The target is phosphoheptose isomerase from a Chloroflexota bacterium, and the binder is a 63-residue minibinder.

Target sequence: MKRPNIKKLVERHEFPNVIVLNFMYQFPADASVFVDVDGTICSQKGRPNFADVHEDYEGVEPYPERIRKVNEAYDNGTHITYWTARGCHSGIDHTELTRKQLKEWGAKYHDLQVGNKPHFDMYICDKSYNADLWFGDKVKVNDK

Starting binder sequence: GPIHIVVKKDGNTWFINVDIHSDDQAVKDRAADRVQSIMEKLDDKGLLYGSEINIVFRFSPAQ

The two are predicted to dock like this:
């Protein structure tokens, strides 16, 4: 997607005392966007490390406002893939559970990839950024 | 200076409020250029996609 040209948008208006520009900054129409599941569109239970092969995926709670934002991108033509590390250490196939949850939560997507994502503590990439920043909210964490 | 810009994200919306105290077209152009630069910096960080953008330019006479 090309960046908007602010000068041209202002020039299109008569120059009154106030100019208001309001628009959605959309992904390009054919963009491919990967969205994580646990800790991103739902709560995360169990703090897995490389030694922890047991996780409570059934007990997670969805984040409806985050799911709504991803659904808006879907409705605007973005190719949405949910991509999860569920089962990457254990080898347990969590695809059917994950599909059922996404359906119950009303999530829209074109593809679901389960277990082919490695677990990592930090991912540094030119095409990624923190979910809390993109969604613009603070998800509740367990209080002590 | 004659250009004052405040940037804030609230919910899913970036608010950019621009107050311009000048009738000079060159100052107005410079204000638009500053907003463009802000947008480009946010875009380079991946912060704009899927967000609403609300930009308000307010023009008043030079003091």
């Amino acid at each position: 997607m090309k960046r908007p040209n602010i000068k041209k948008l202002v020039e299109r208006h008569e120059f009154p005392n106030v100019i208001v520009l309001n628009f959605m900054y959309q992904f390009p129409a054919d963009a491919s966007v990967f969205v994580d599941v646990d800790g991103t569109i739902c709560s995360q239970k169990g703090r897995p490390n490389f030694a922890d092969v047991h996780e409570d995926y059934e007990g997670v709670e969805p984040y409806p406002e985050r799911i709504r934002k991803v659904n808006e991108a879907y409705d605007n033509g973005t190719h949405i893939t949910y991509w999860t590390a569920r089962g990457c250490h254990s080898g347990i196939d969590h695809t059917e559970l994950t599909r059922k949850q996404l359906k119950e939560w009303g999530a829209k997507y074109h593809d679901l990839q389960v277990g082919n994502k490695p677990h990592f503590d930090m991912y540094i990439c030119d095409k990624s950024y923190n979910a809390d920043l993109w969604f613009g909210d603070k998800v509740k964490v367990n209080d002590k | 200076g004659p250009i004052h810009i405040v940037v804030k994200k609230d919910g899913n919306t970036w608010f950019i409020n621009v107050d311009i105290h000048s009738d000079d077209q060159a100052v107005k152009d410079r204000a638009a250029d500053r907003v463009q630069s802000i947008m480009e910096k946010l875009d380079d960080k991946g912060l704009l996609y899927g967000s609403e953008i609300n930009i308000v330019f307010r023009f008043s006479p030079a003091q």

The structures and the binding outcomes below all come from computer models, and none has been measured in the lab.

## Y49F

What happens when a tyrosine at the interface loses only its hydroxyl? Tyr49 sits in a binder loop, where it packs against the target's Tyr25, Phe27 and Pro28, and its backbone hydrogen-bonds to the target's Trp134. The mutation Y49F keeps the aromatic ring and removes the polar group.

The mutant is predicted to bind worse, so Tyr49 stays. The model gives no reliable placement for Phe49, so its new contacts can't be read. None of the original contacts depends clearly on the hydroxyl, so they don't explain the loss.

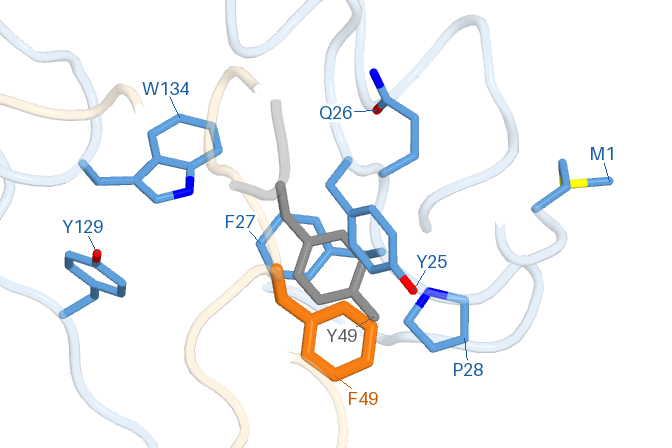
Y49F in close-up, with the old side chain in gray, the new one in orange and target residues, including Tyr25, Phe27, Pro28 and Trp134, in blue. Throughout, dashed lines are the polar contacts of just the one model drawn; the text follows the consensus of the predictions, so the two can differ.

## M39L + L48I + F59P

Can three hydrophobic residues be exchanged for other nonpolar ones at once? On the binder's first helix, Met39 packs on the target's Ile6 and Phe23. In a loop, Leu48 packs on Tyr25. On the third strand, Phe59 pairs through its backbone with the target's Asn17 and packs on Asn17 and Ile19.

Predicted binding is improved, and all three mutations join the working design. Leu39 keeps Ile6 but loses Phe23, and Ile48 still covers Tyr25. Pro59 gives up the backbone pairing and packs on the target's Phe15, Pro16 and Asn17. Nearby, the binder's Ile20, Gln25 and Lys28 gain contacts with the target's Phe15 or Val10, while Asp29 loses its salt bridge with Lys7. A nonpolar proline plausibly suits the Phe15 and Pro16 surface, but the three mutations can't be separated.

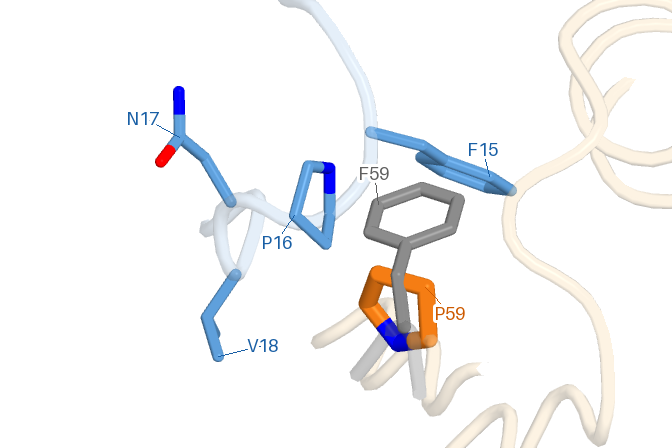
F59P, with the old binder laid onto the new pose, beside the target's Phe15, Pro16, Asn17 and Val18.

## S51Q

What might a longer polar side chain do in the middle of the interface? Ser51 lies on the binder's third strand and pairs backbone to backbone with the target's Tyr25. Its small side chain has no listed contact of its own. S51Q keeps the polarity and adds length.

The mutant is predicted to bind far better, and Gln51 enters the working design. The strand pairing with Tyr25 remains, and the new side chain hydrogen-bonds to the backbone of the target's Trp134 and packs on that residue. The likely reason is reach: glutamine is long enough to make a polar contact that serine does not. The gain comes despite two losses elsewhere, Gln25 to Phe15 and Glu40 to Arg3.

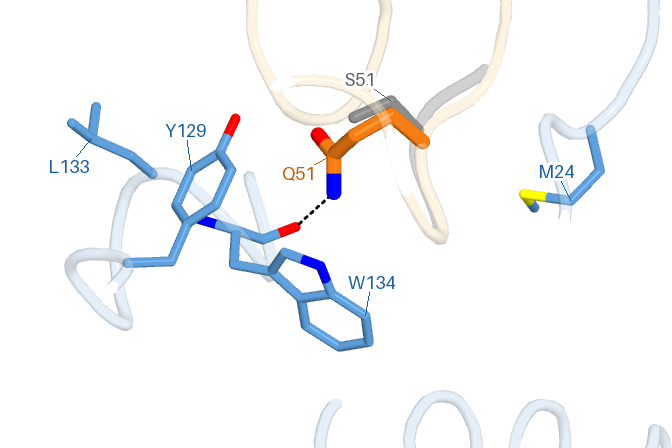
S51Q, with the target's Met24, Tyr129, Leu133 and Trp134.

## D33S + I48L

Does a charge on the helix matter, and does the shape of a small hydrophobic residue? Asp33, on the binder's first helix, forms a salt bridge with the target's Lys7. Ile48 packs on Tyr25.

This mutant ranks lower, so Asp33 and Ile48 remain. Ser33 has no lasting contact with the target, while Leu48 packs on Tyr25 much as isoleucine did. The binder's Glu40, Asp43 and Asp44 all gain contacts with the target's Arg3, but Lys28 loses a hydrogen bond to the backbone of Val10. Losing the negative charge opposite Lys7 is a reasonable suspect, though the pair was never split.

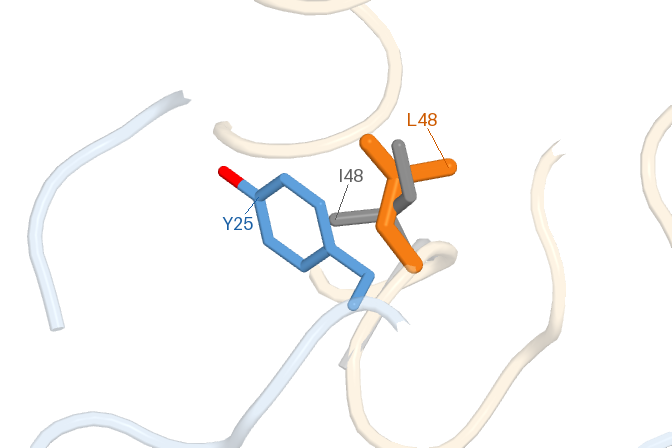
I48L, next to the target's Tyr25.

## I55Y

Is there room for an aromatic ring where the strand carries an isoleucine? Ile55, on the binder's third strand, pairs through its backbone with the target's Leu21 and packs on Leu21 and Phe23.

The mutation is predicted to destabilize the complex strongly, and Ile55 stays. Yet Tyr55 keeps every one of those contacts and adds Ile6. The damage shows elsewhere: the binder's Lys28 loses its hydrogen bonds to the backbones of Val10 and His13, along with its packing on Val10. Tyrosine's extra bulk may be what disturbs the fit, since its local contacts look good.

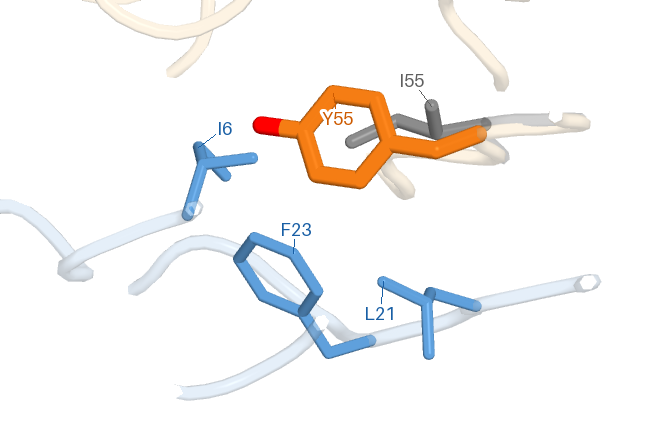
I55Y, against the target's Ile6, Leu21 and Phe23.

## N12D + D23N

What if a negative charge is added at one loop position and removed at another? Asn12 only grazes the target's Lys69, Trp134, Phe135 and Gly136. Asp23, in a different loop, has similarly slight contact with Phe15.

Predicted binding is improved, and both mutations are carried forward. Asp12 now forms a salt bridge with Lys69, an attraction between opposite charges, and the backbone of the binder's Gly50 also hydrogen-bonds to Lys69. Asn23 packs on Pro16. Either mutation, or both, could be behind the gain.

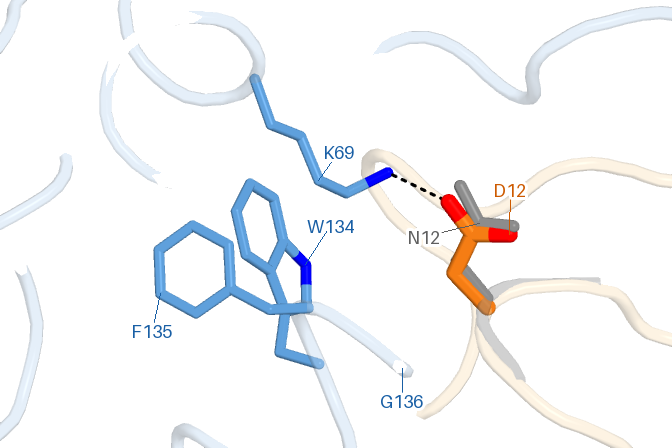
N12D, with the target's Lys69, Trp134, Phe135 and Gly136.

## I53G

How much does one side chain on the central strand contribute? Ile53 pairs backbone to backbone with the target's Phe23 and packs on Phe23 and Tyr25. Glycine can in principle keep the pairing, but it has no side chain to pack.

The mutant is predicted to bind far worse, and Ile53 is retained. The model no longer places residue 53 with confidence, so there are no new contacts to compare. Loss of the hydrophobic side chain between two aromatic residues is the likely cause.

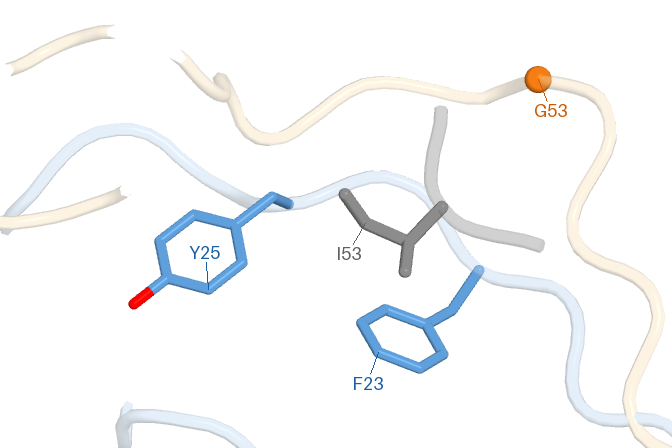
I53G, laid onto the earlier design's pose, with the target's Phe23 and Tyr25.

## D12N + I48L + Q51S

What do three earlier mutations amount to when they are reversed together? In the working design, Asp12 forms a salt bridge with the target's Lys69, Ile48 packs on Tyr25, and Gln51 reaches Trp134 while its backbone pairs with Tyr25.

Predicted binding is greatly reduced, and the reversals are dropped. Asn12 still hydrogen-bonds to Lys69 and packs on it, and Leu48 still packs on Tyr25. Ser51 keeps only the backbone pairing, with nothing on Trp134. The single S51Q mutation brought a large predicted gain earlier, so losing Gln51 probably accounts for much of this drop. New contacts from the binder's Asp43 and Asp44 to Arg3 don't make up for it.

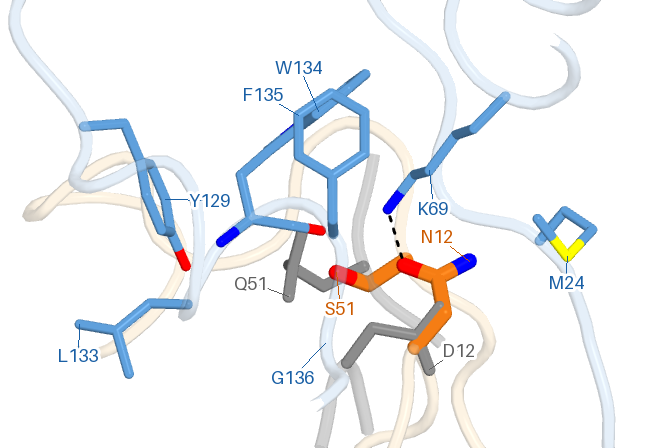
Q51S and D12N, with the target's Lys69, Trp134, Phe135 and Gly136 among the residues drawn.

## Q51V + F57G

Can the strand do without a polar side chain at one position and an aromatic one at another? Gln51 contacts Trp134 and pairs with Tyr25. Phe57, further along the same strand, packs on the target's Ile6, Val10 and Ile19 and pairs through its backbone with Ile19.

This mutant ranks far lower, and neither mutation is kept. Neither new residue has a trustworthy predicted position. Glycine removes a large hydrophobic surface and valine removes a hydrogen-bonding side chain; either could be to blame, and this mutant can't say which.

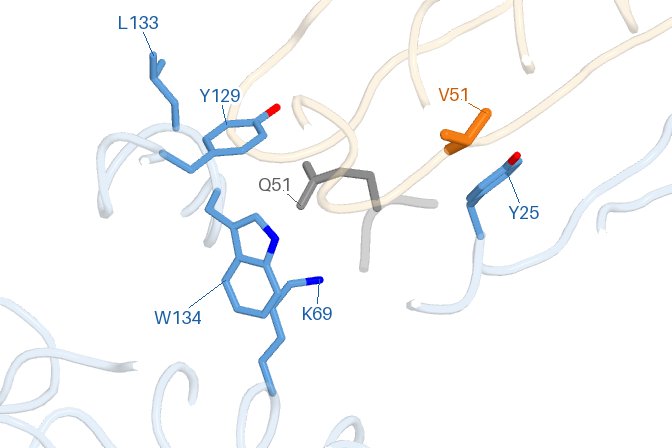
Q51V, laid onto the earlier design's pose, with the target's Tyr25, Lys69, Tyr129, Leu133 and Trp134.

## D12S

How much does the salt bridge with Lys69 matter by itself? D12S replaces the charged Asp12 with a small, neutral residue.

Predicted binding is unchanged, and the working design keeps Asp12. Ser12 has only fleeting contact with Lys69, Trp134, Phe135 and Gly136, and Gln51 loses its packing on Trp134. The salt bridge therefore seems to add little, perhaps because charge pairs at a protein surface are often weakened by water.

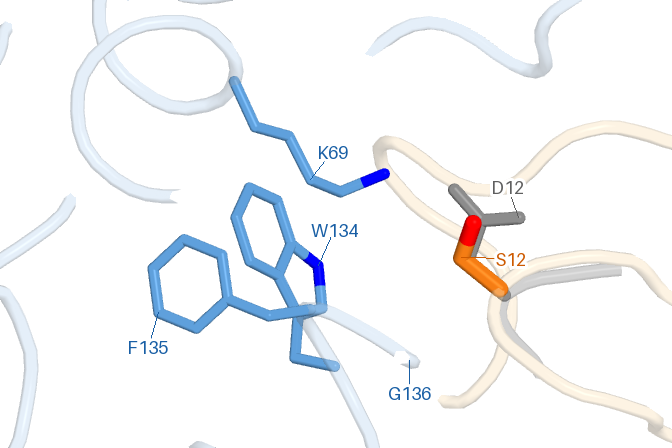
D12S, near the target's Lys69, Trp134, Phe135 and Gly136.

## A62S

Does a small polar residue near the end of the chain make a difference? Ala62 lies in a terminal loop and has no lasting contact with the target.

Predicted binding stays level, and Ala62 is kept. Ser62 doesn't settle against the target either, which fits the lack of effect.

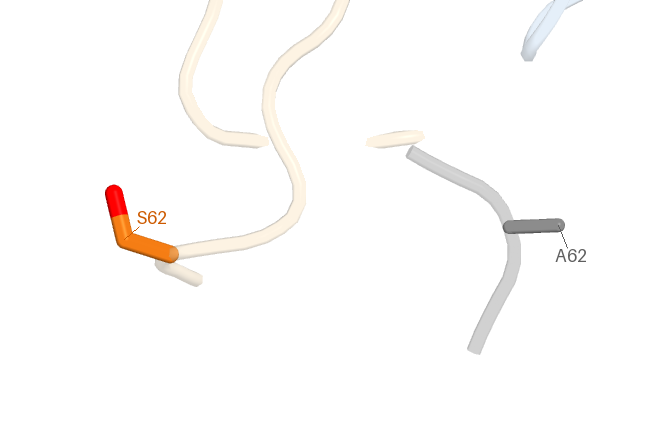
A62S, with the old binder laid onto the new pose and no target residue close enough to be drawn.

## L47H + I48F + F57I

Can three hydrophobic positions tolerate changes in size and polarity together? The backbone of Leu47 hydrogen-bonds to the target's Tyr129. Ile48 packs on Tyr25, and Phe57 packs on Ile6, Val10 and Ile19 while pairing with Ile19.

The mutant is predicted to bind far worse, and all three mutations are rejected. His47 scarcely meets Tyr129, whereas Phe48 still packs on Tyr25. Ile57 keeps its backbone pairing but loses the packing on all three target residues. Isoleucine may be too small to fill the place of phenylalanine, though the other two mutations could share the blame.

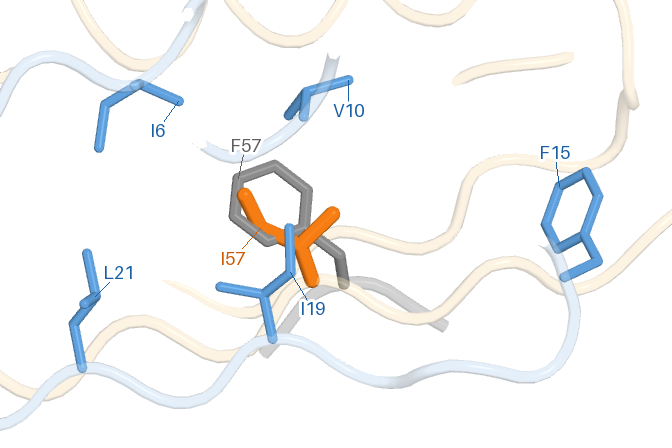
F57I, with the target's Ile6, Val10, Phe15, Ile19 and Leu21.

## I53D + F57Y + A62M

What if the strand gains a charge and a hydroxyl while the terminal loop gains a longer nonpolar side chain? Ile53 packs on Phe23 and Tyr25, Phe57 on Ile6, Val10 and Ile19, and Ala62 on nothing.

The complex is predicted to be strongly destabilized, so the working design stands. None of the three new residues is placed reliably. A charged aspartate among aromatic side chains is a likely problem, but the effect of F57Y can't be told apart from it.

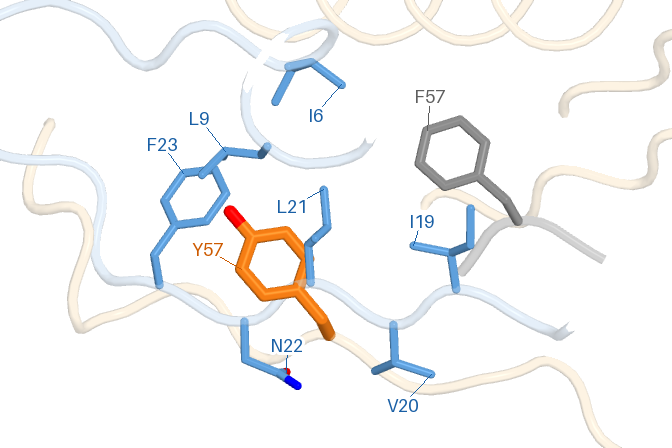
F57Y, laid onto the earlier design's pose, with target residues including Ile6, Ile19 and Leu21.

## A62R

Could a long, positively charged side chain find a partner from position 62? Ala62 itself has none.

Predicted binding is unchanged, and Ala62 remains. Even arginine makes no lasting contact, which suggests that the position lies beyond useful reach of the target.

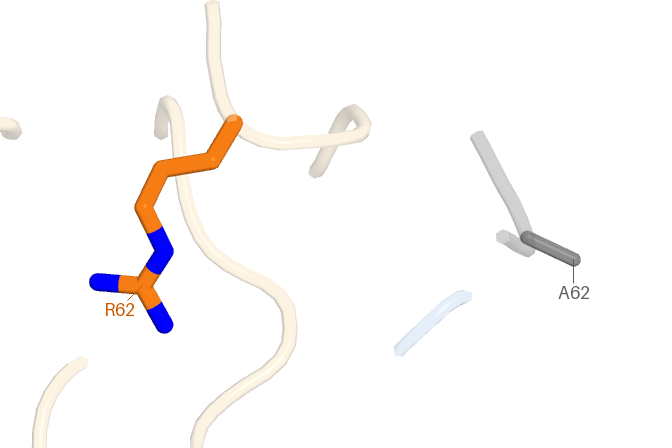
A62R, with the old binder laid onto the new pose and no target residue close enough to be drawn.

## Q51V

What does valine do at position 51 when nothing else changes? Gln51 pairs with Tyr25 through its backbone, and its side chain hydrogen-bonds to the backbone of Trp134 and packs on that residue.

The mutant ranks far lower, and Gln51 stays. Val51 makes only slight contact with its surroundings, including Tyr25 and Trp134. Elsewhere, the binder's Asp12, Asn23 and Asp43 lose contacts with Lys69, Pro16 and Tyr25. Valine's side chain cannot hydrogen-bond, which probably explains at least part of the loss.

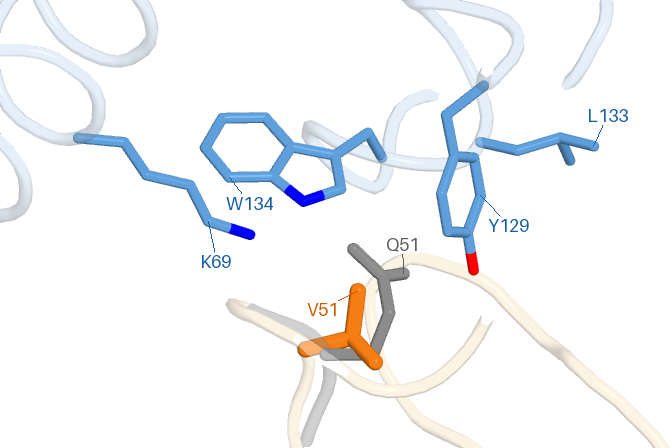
Q51V, with the target's Lys69, Tyr129, Leu133 and Trp134.

## K28D + A32I + I53K

What follows from reversing a charge, enlarging a helix residue and placing a charge on the strand? Lys28, on the first helix, hydrogen-bonds through its side chain to the backbones of the target's Val10 and His13 and packs on Val10 and Phe15. Ala32 packs on Ile6 and Lys7, and Ile53 on Phe23 and Tyr25.

Predicted binding is greatly reduced, and none of the mutations is adopted. The model has no dependable position for any of the new residues. Putting charged lysine in place of Ile53's hydrophobic packing is one plausible cause among three.

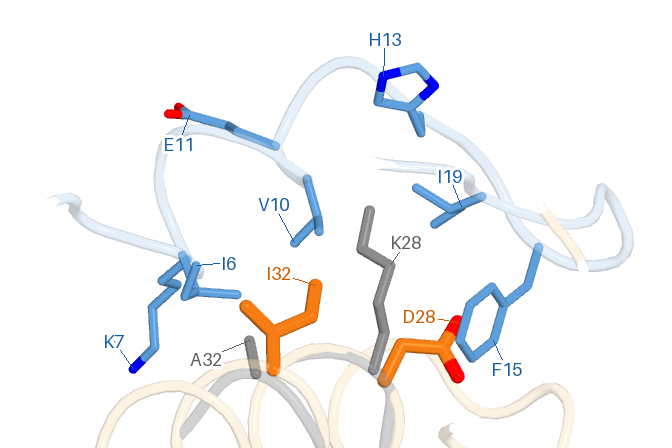
K28D and A32I, laid onto the earlier design's pose, with target residues including Ile6, Lys7, Val10, His13 and Phe15.

## The final design

The best design overall is the one that came out of N12D + D23N. It carries N12D, D23N, M39L, L48I, S51Q and F59P, and is predicted to bind far better than the starting design.

Final binder sequence: GPIHIVVKKDGDTWFINVDIHSNDQAVKDRAADRVQSILEKLDDKGLIYGQEINIVFRPSPAQ

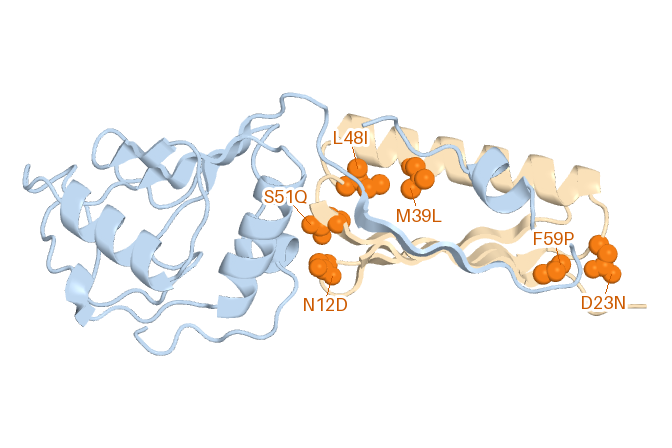
The whole final complex, with the target in pale blue, the binder in pale orange and the side chains that differ from the start as orange spheres.

## What this target wants from a binder

The predictions favor a binder whose third strand pairs with the target's edge strand and offers the right side chains along it. Position 51 has the clearest lesson: a long, polar glutamine that reaches Trp134 is favored over serine, and valine is strongly disfavored. Position 53 calls for a hydrophobic side chain against Phe23 and Tyr25. Glycine alone is predicted to be very costly there, and both mutants with a charge at 53 also fare badly, though alongside other changes. Position 55 favors isoleucine over bulkier tyrosine.

Phenylalanine at 57 appears to suit the patch of Ile6, Val10 and Ile19. Glycine, isoleucine and tyrosine all appear in much poorer mutants, but never alone. In the loop, Tyr49 is favored over phenylalanine, for reasons the contacts leave open.

On the helix, Lys28 and Asp33 make sensible polar and charged contacts, but their value was tested only in combination. The same doubt covers proline at 59. A salt bridge from position 12 to Lys69 looks optional, and position 62 looks free to vary, at least among alanine, serine and arginine.

The things to avoid are charge or missing bulk at 53, extra bulk at 55, and a side chain at 51 that cannot reach and hydrogen-bond to Trp134.